# Design review: a nanobody against a Prevotellaceae lipoprotein

The nanobody covered a patch of strands on a Prevotellaceae lipoprotein, bordered by loops and a helical stretch. This surface mixed aliphatic and acidic side chains with exposed backbone.

Target sequence: MKKLLMILTCCMTLALTACHQDNDDYITLATIQLDGGSDVTIERVQAMAHITNLNTKHVVSTADFTGDQVQIELLRGAYQVSIEGVLSYTDQTGNKHIRSFRAVSDYVELVGTGTSKATINIIYLD

Starting nanobody: QVQLQESGGGLVQPGGSLRLSCAASGRTFNLFTMGWFRQAPGKGREFVASINRKGSSTDYTDSVKGRFTISRDNAKNTMYLQMNNLKPEDTATYYCARLRLGSTVRRPDNYIHWGQGTQVTVSS

A model of the two together, with the target as the first chain:
């Protein structure tokens, strides 16, 4: 009885120590970037992003774009991303444009340890 | 419960340097992005810098780029802000905080577990 209890206690202690090694792999700092094409320099985005975890179905929403991207701390996983709003850009001849747009991906993997990046193509609505 | 404590502030002349520390109690420091913010009297908290959990990605507000360096030592549960070439406009109370999951890096409302702050004063 006492020897079996000591063995169980030791094994539980070792298991608790080992659990610390796995905490680093659950979180990613994700960059979600809009792609307007090779000749487009996106300058401002006024849009709402809806970022849905495909496993948990939890949705986070943000409008906090910096330039053509948003940087957001997420669980590592697979996501649906839906972005809609207005952006401005400069074309290859230096002319400025303001356009309504949508960018949607039904499946992106944000699974990098530390950081992850997804690029989503723009569809103009006007 | 996680607690953060800033230290290393002080009075320096323009052009001087300080190194701020943010010591964390508890085990969640290594899991999340951390940030430095500053607040001058009568103003809101301003984003200064952030660093991801591995220390491999950093972000800075434009006014401190090239002068401030954020770093972290996860073995010591401590984050640092090296501040060089300090200017009078850097005078503020500096706070560290942890980014909430599902949140973007630059907004103070997205951060929790704020420390009590450390004063930095840059004056001739």
């Amino acid at each position: 009885m006492k020897k079996l209890l000591m063995i169980l206690t030791c094994c539980m202690t070792l298991a608790l120590t080992a659990c610390h090694q796995d905490n680093d792999d659950y979180i990613t700092l994700a960059t979600i970037q809009l792609d307007g094409g090779s000749d487009v320099t996106i300058e401002r985005v006024q849009a709402m992003a809806h970022i849905t975890n495909l496993n948990t179905k939890h949705v986070v929403s943000t409008a906090d774009f910096t330039g053509d991207q948003v940087q957001i701390e997420l669980l590592r996983g697979a996501y649906q991303v839906s972005i809609e709003g207005v952006l401005s850009y400069t074309d290859q001849t230096g002319n400025k444009h303001i356009r309504s747009f949508r960018a949607v991906s039904d499946y992106v993997e944000l699974v990098g340890t530390g950081t992850s990046k997804a690029t989503i193509n723009i569809i103009y609505l006007d | 419960q996680v607690q953060l404590q800033e230290s290393g502030g002080g009075l320096v002349q323009p052009g001087g340097s300080l190194r701020l520390s943010c010591a964390a109690s508890g085990r969640t420091f290594n899991l999340f992005t951390m940030g430095w913010f500053r607040q001058a009297p009568g103003k809101g908290r301003e984003f200064v810098a952030s660093i991801n959990r591995k220390g491999s990605s950093t972000d800075y507000t434009d006014s401190v780029k090239g002068r401030f360096t954020i770093s972290r030592d996860n073995a010591k549960n401590t984050m640092y802000l090296q501040m060089n070439n300090l200017k009078p406009e850097d005078t503020a109370t500096y706070y560290c905080a942890r980014l909430r999951l599902g949140s973007t890096v630059r907004r103070p409302d997205n951060y929790i577990h704020w420390g009590q702050g450390t004063q930095v004063t840059v004056s001739s």

Every structure and outcome here was computed, and no binding measurement supports them. Numbering runs sequentially along each chain, without an antibody scheme. Each mutant was made from and compared with the parent, the best design up to that point.

## 1. R27N

The CDR1 swap R27N ranked lower than the starting design. Binder Arg27 had no consistent partner on the target, yet the mutant could not be placed reliably. The contacts did not explain this loss.

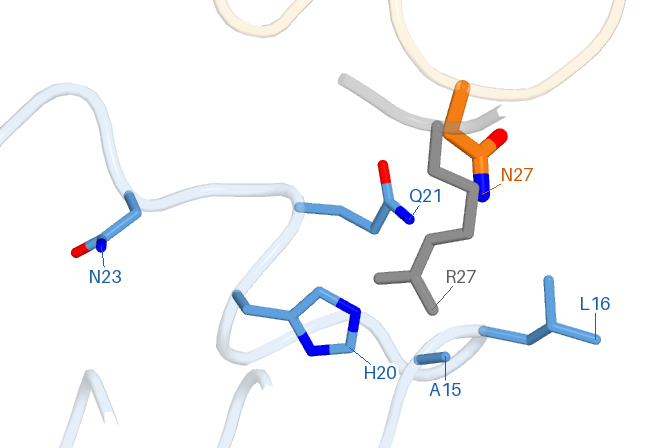
R27N, with the old side chain in gray, the new one in orange, and target residues including His20, Gln21 and Asn23 in blue. The close-ups each come from a single predicted structure, whose polar contacts are dashed; the text goes by what most predictions agree on, which may be fewer bonds.

## 2. R106G/N110F

With R106G/N110F in CDR3, predicted affinity decreased sharply. Binder Arg106 and Asn110 had only grazed target Thr66 and Asp64, respectively, but the mutant had no dependable binding mode. A flexible glycine or bulky phenylalanine may have altered the loop's shape.

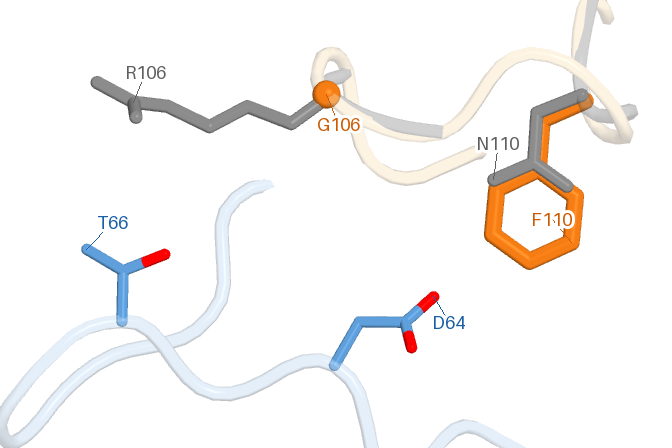
R106G/N110F overlaid on the parent's pose, beside target Asp64 and Thr66.

## 3. L101I/T104Y

L101I/T104Y made the modelled interaction much weaker. In CDR3, Leu101 had rested against target Glu73, Leu74 and Leu75, while Thr104 sat among Thr62, Asp64 and Ile72, hydrogen-bonding to Asp64. The mutant's placement was uncertain, perhaps because tyrosine was too large for the threonine's niche.

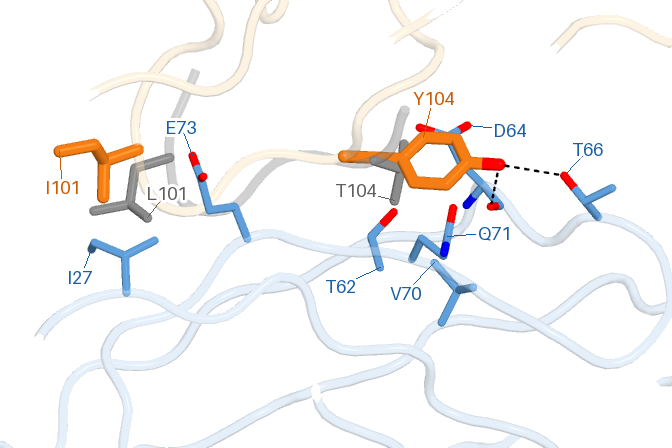
L101I/T104Y with target Ile27, Thr62, Asp64 and Glu73.

## 4. K54H/L101I

K54H/L101I left predicted affinity about level, and the parent stayed. In CDR2, His54 kept the lysine's contact with target Gly114 but lost its packing and hydrogen bond with Thr113. Binder Ile101 met target Ile27 instead of Glu73 through Leu75, and binder Leu31 left target Asn23. Tolerance of isoleucine here suggested that tyrosine was the main problem in mutant 3.

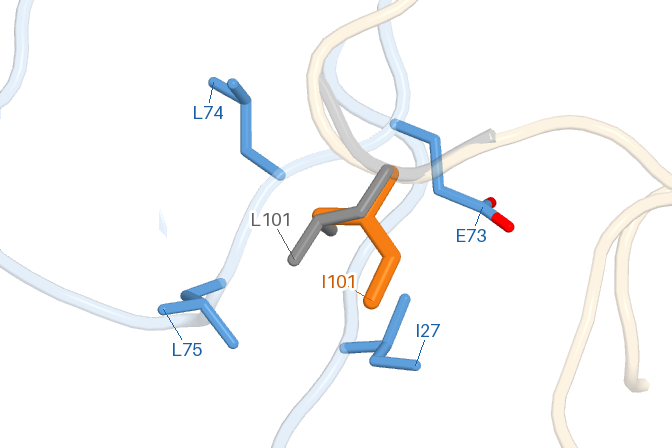
L101I among target Ile27, Glu73, Leu74 and Leu75.

## 5. T104N/R107K

The modelled interface deteriorated badly with T104N/R107K. Both CDR3 residues had held target Asp64, Thr104 by a hydrogen bond and Arg107 by a salt bridge, and no convincing complex emerged without them. Since polarity and charge were preserved, side-chain geometry probably mattered at one or both positions.

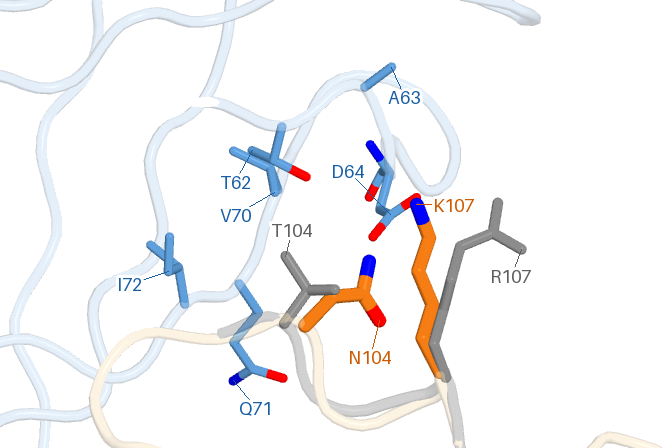
T104N/R107K on the parent's pose, with target Thr62, Asp64 and Ile72.

## 6. T33I/N110R

T33I/N110R was far inferior by the score, and its position on the target was unresolved. CDR1 Thr33 had hydrogen-bonded to target Glu73 through both backbone and side chain, whereas binder Asn110 was peripheral. Losing the hydroxyl was a plausible cause, though the swaps were not separated.

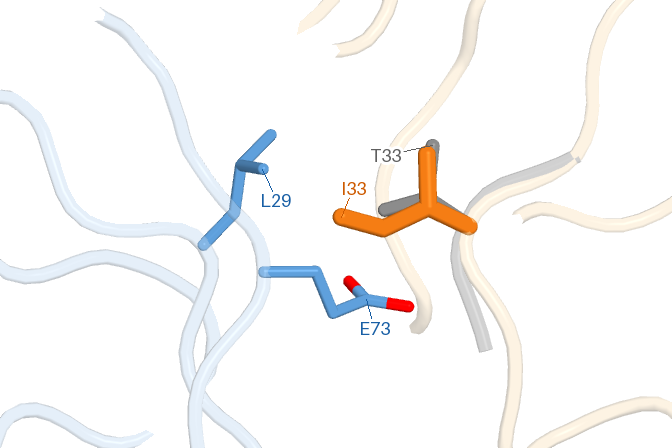
T33I superimposed on the parent's pose, near target Leu29 and Glu73.

## 7. R53K/R107K

R53K/R107K ranked far lower, with no trustworthy pose. CDR2 Arg53 had bonded to the backbone of target Asp24 and Ile27 and formed a salt bridge with Asp24, as binder Arg107 had with Asp64. Lysine keeps the charge but lacks arginine's flat array of hydrogen-bond donors, which either site may have needed.

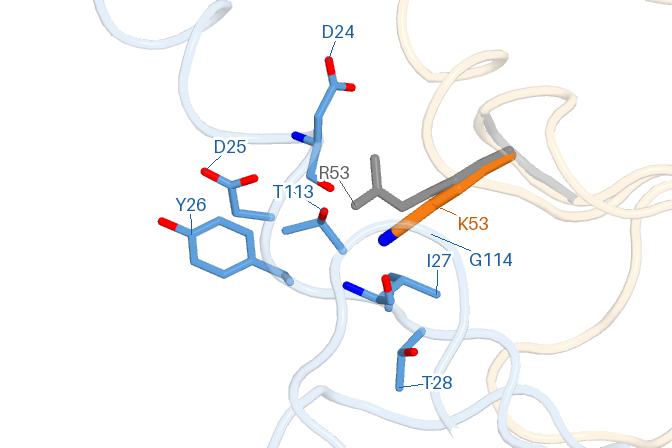
R53K on the parent's pose, with target Asp24, Asp25, Ile27 and Thr113.

## 8. L99I/G102L

Predicted affinity decreased steeply with L99I/G102L. In CDR3, Leu99 had leaned on target Glu73, and Gly102 had paired with that residue's backbone. The mutant found no clear placement, possibly because a side chain at 102 or earlier branching at 99 crowded this close approach.

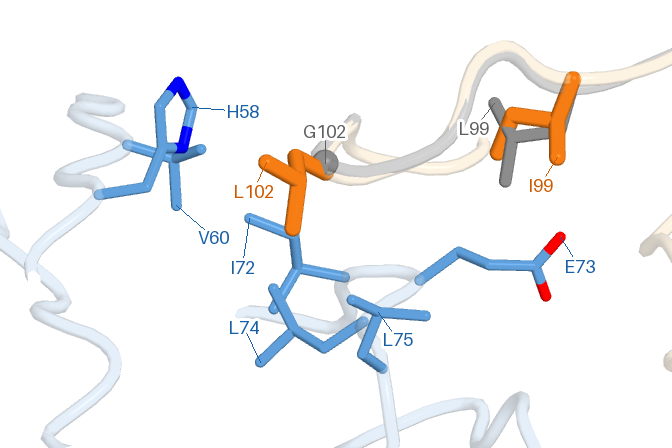
L99I/G102L overlaid on the parent's pose, with target Val60 and Ile72 through Leu75.

## 9. K54L

With K54L, predicted affinity increased, and this mutant became the parent. Binder Leu54 still lay against target Thr113 and Gly114, giving up the hydrogen bond to Thr113, while binder Arg53 gained a salt bridge to target Asp25. Nonpolar packing apparently sufficed here, and removing an adjacent positive charge may have helped Arg53 settle.

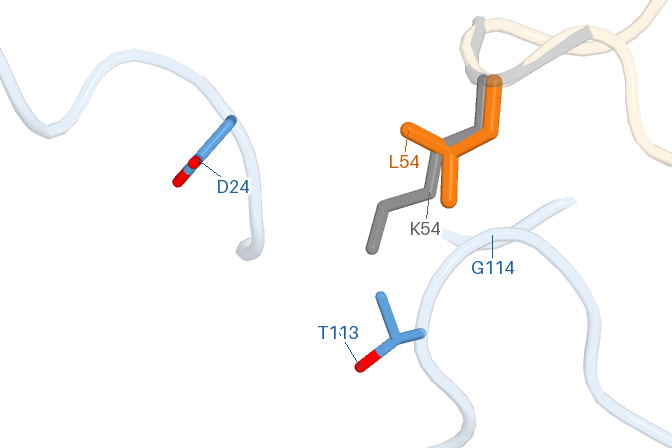
K54L beside target Asp24, Thr113 and Gly114.

## 10. T33R/R107K

For T33R/R107K, the modelled interaction became far weaker and the pose unreliable. The swaps replaced the binder's hydroxyl at target Glu73 and its guanidinium at target Asp64. Both new residues were positive, so charge complementarity alone seemed insufficient.

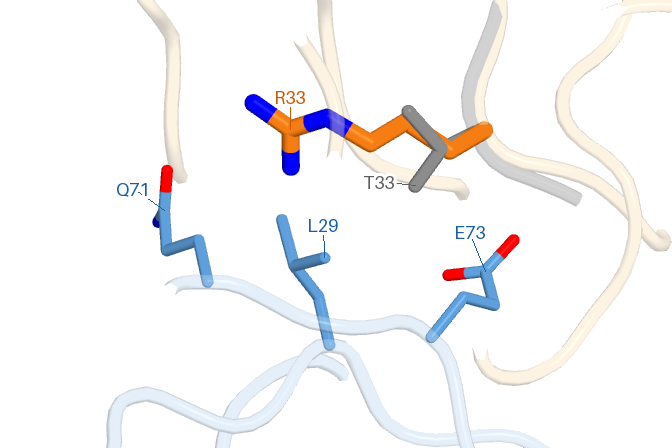
T33R on the parent's pose, with target Leu29, Gln71 and Glu73.

## 11. L99K

L99K ranked far below the parent. Binder Leu99 had touched target Glu73, but offering that acid a lysine yielded no credible complex. Leucine may have supplied close nonpolar packing where a charge was costly to bury.

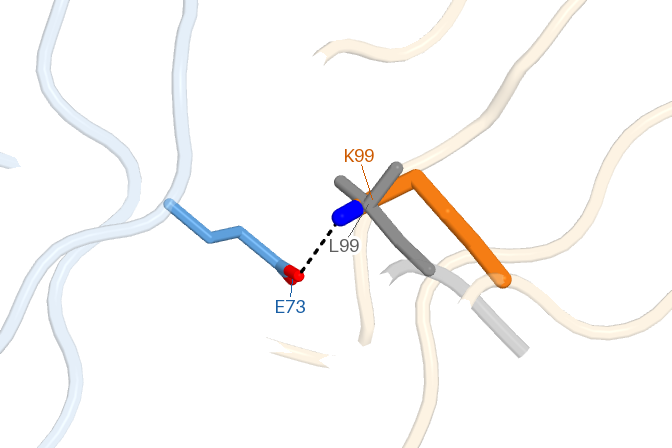
L99K next to target Glu73.

## 12. N52L

N52L caused the modelled interface to deteriorate severely, leaving the pose in doubt. CDR2 Asn52 had contacted target Leu29 and hydrogen-bonded to the Gly114 backbone. Leucine cannot make that bond, but its greater nonpolar bulk beside polar backbone may have been the larger problem.

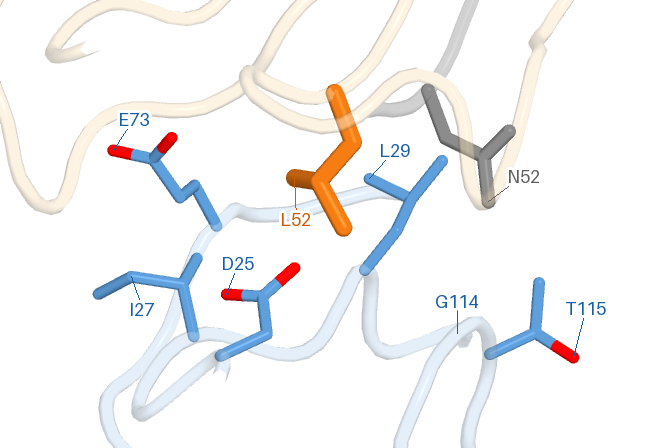
N52L with target Ile27, Leu29, Gly114 and Thr115.

## 13. L31K/S103K

L31K/S103K was superior by the score, and both swaps were carried forward. In the parent, CDR1 Leu31 only brushed target Tyr26 and Ile27; Lys31 made similarly faint contact with Asp24, Asp25 and Ile27. CDR3 Lys103 retained the serine's backbone pairing with target Glu73. Added positive charge may have suited the acidic surface, but neither swap could be credited alone.

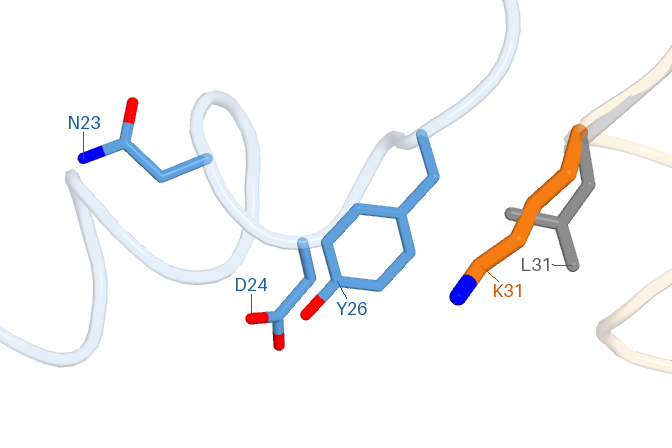
L31K near target Asn23, Asp24 and Tyr26.

## 14. K103N/V105N

K103N/V105N decreased predicted affinity. The two CDR3 positions kept their backbone bonds to target Glu73 and Gln71, respectively. Asn105 added a hydrogen bond to Gln71 but lost the valine's contact with target Leu29, while binder Leu54 picked up packing against Thr113. Losing charge at 103 or nonpolar character at 105 may have outweighed these gains.

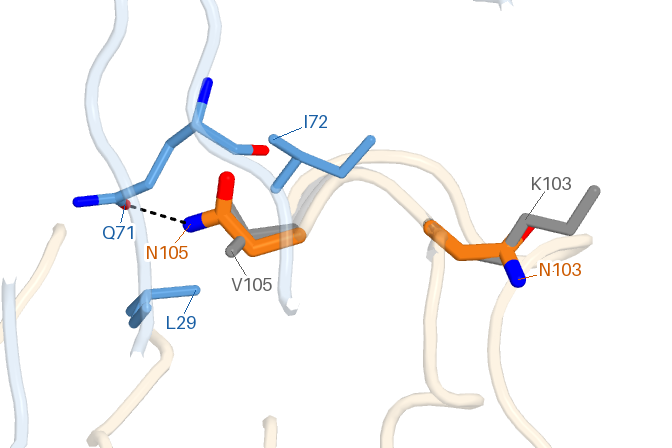
K103N/V105N with target Leu29, Gln71 and Ile72.

## 15. F32R/V105I

The modelled interaction grew stronger with F32R/V105I, which became the parent. CDR1 Arg32 lay against target Ile27, as phenylalanine had. Binder Ile105 kept its packing and backbone bond with target Gln71 but left Leu29, so that contact appeared dispensable. Elsewhere, binder Arg53 gained a bond to the target's Asp24 backbone and contact with Ile27, while binder Thr104 lost target Val70. The benefit may have been partly indirect, and either swap could have supplied it.

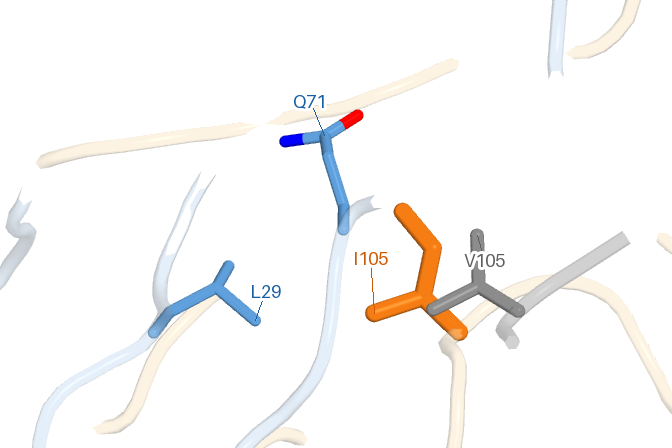
V105I beside target Leu29 and Gln71.

## 16. N52S/R100K

N52S/R100K ranked about level and was not retained. Binder Ser52 still touched target Leu29 without bonding to Gly114, and binder Arg53 lost its bond to the Ile27 backbone. CDR3 Lys100 skimmed target Glu73, where arginine had made no lasting contact. Set against N52L, this suggested that being small and polar mattered more at 52 than the Gly114 bond.

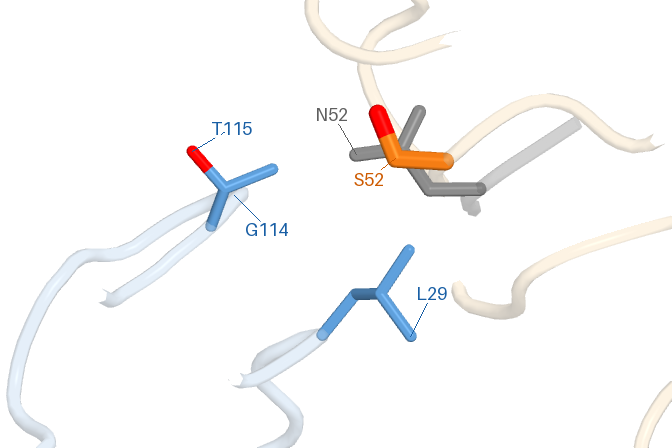
N52S with target Leu29, Gly114 and Thr115.

## 17. L54V/L101S

L54V/L101S brought a large decrease in predicted affinity. Binder Val54 hardly reached target Gly114, and Ser101 kept only a trace of contact with Glu73, where leucine had covered Ile27, Glu73, Leu74 and Leu75. Binder Arg32 gained a salt bridge to Glu73 and Thr104 regained target Val70, but the lost hydrophobic packing probably counted for more.

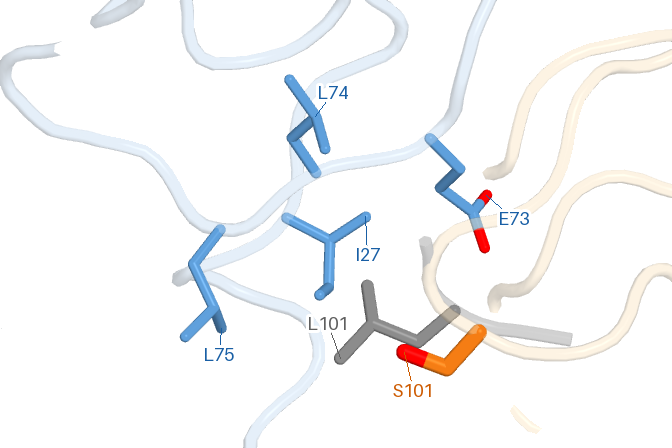
L101S among target Ile27, Glu73, Leu74 and Leu75.

## 18. T33R

T33R alone was greatly inferior by the score. Binder Arg33 traded the threonine's hydrogen bonds to target Glu73 for a salt bridge and packing against Glu73 and Leu29. The nanobody shifted: its Ser57 reached target Gly114 and its Asp59 bonded to Gln71, but Asn52 lost Leu29 and Gly114, and Arg53 lost its bond to the Asp24 backbone. The long side chain apparently displaced CDR2.

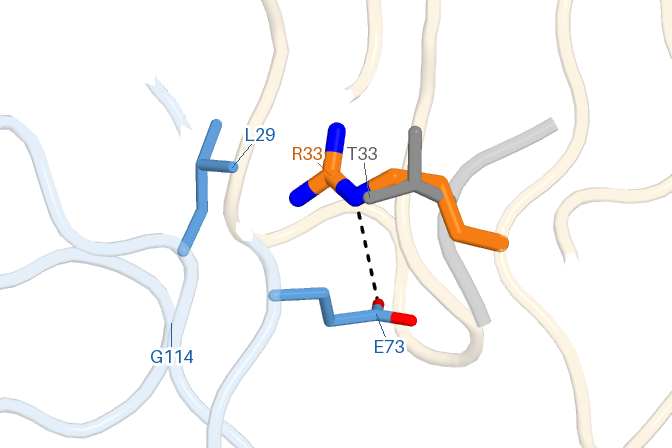
T33R with target Leu29, Glu73 and Gly114.

## The best design and what the target favored

The best design was mutant 15, which carried L31K/F32R/K54L/S103K/V105I and ranked far higher than the start, with a confidently predicted interface.

Final sequence: QVQLQESGGGLVQPGGSLRLSCAASGRTFNKRTMGWFRQAPGKGREFVASINRLGSSTDYTDSVKGRFTISRDNAKNTMYLQMNNLKPEDTATYYCARLRLGKTIRRPDNYIHWGQGTQVTVSS

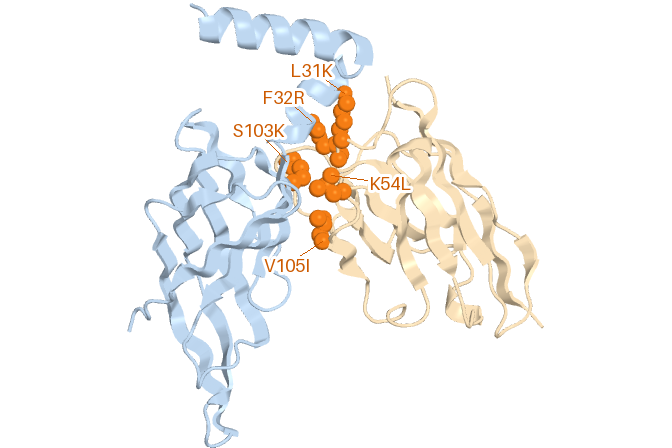
The final complex, with the target in pale blue, the binder in pale orange and side chains that differ from the start as orange spheres.

The predictions favored a CDR3 whose backbone at 102, 103 and 105 paired with target Glu73 and Gln71. Around it, they favored leucine at binder position 99, a large aliphatic residue at 101, and Thr104 and Arg107 facing target Asp64. Support for Gly102, Leu101, Thr104 and Arg107 came only from contacts and paired swaps.

In the other binder loops, the models preferred threonine at 33 for target Glu73, a small polar residue at 52, arginine at 53 for the target backbone at Asp24, Ile27 and Thr113, and leucine at 54 against Gly114. Binder Arg27, which bonded to target His20 in the final model, outranked asparagine. Lys31 with Lys103, and Arg32 with Ile105, were favored as pairs.

The predictions disfavored arginine at binder position 33, lysine at 99 and leucine at 52. Less directly, they argued against bulk at 102 or 104, serine at 101, and lysine at 53 or 107. Added positive charge appeared useful only where it left the close packing and hydrogen bonds around target Glu73 intact.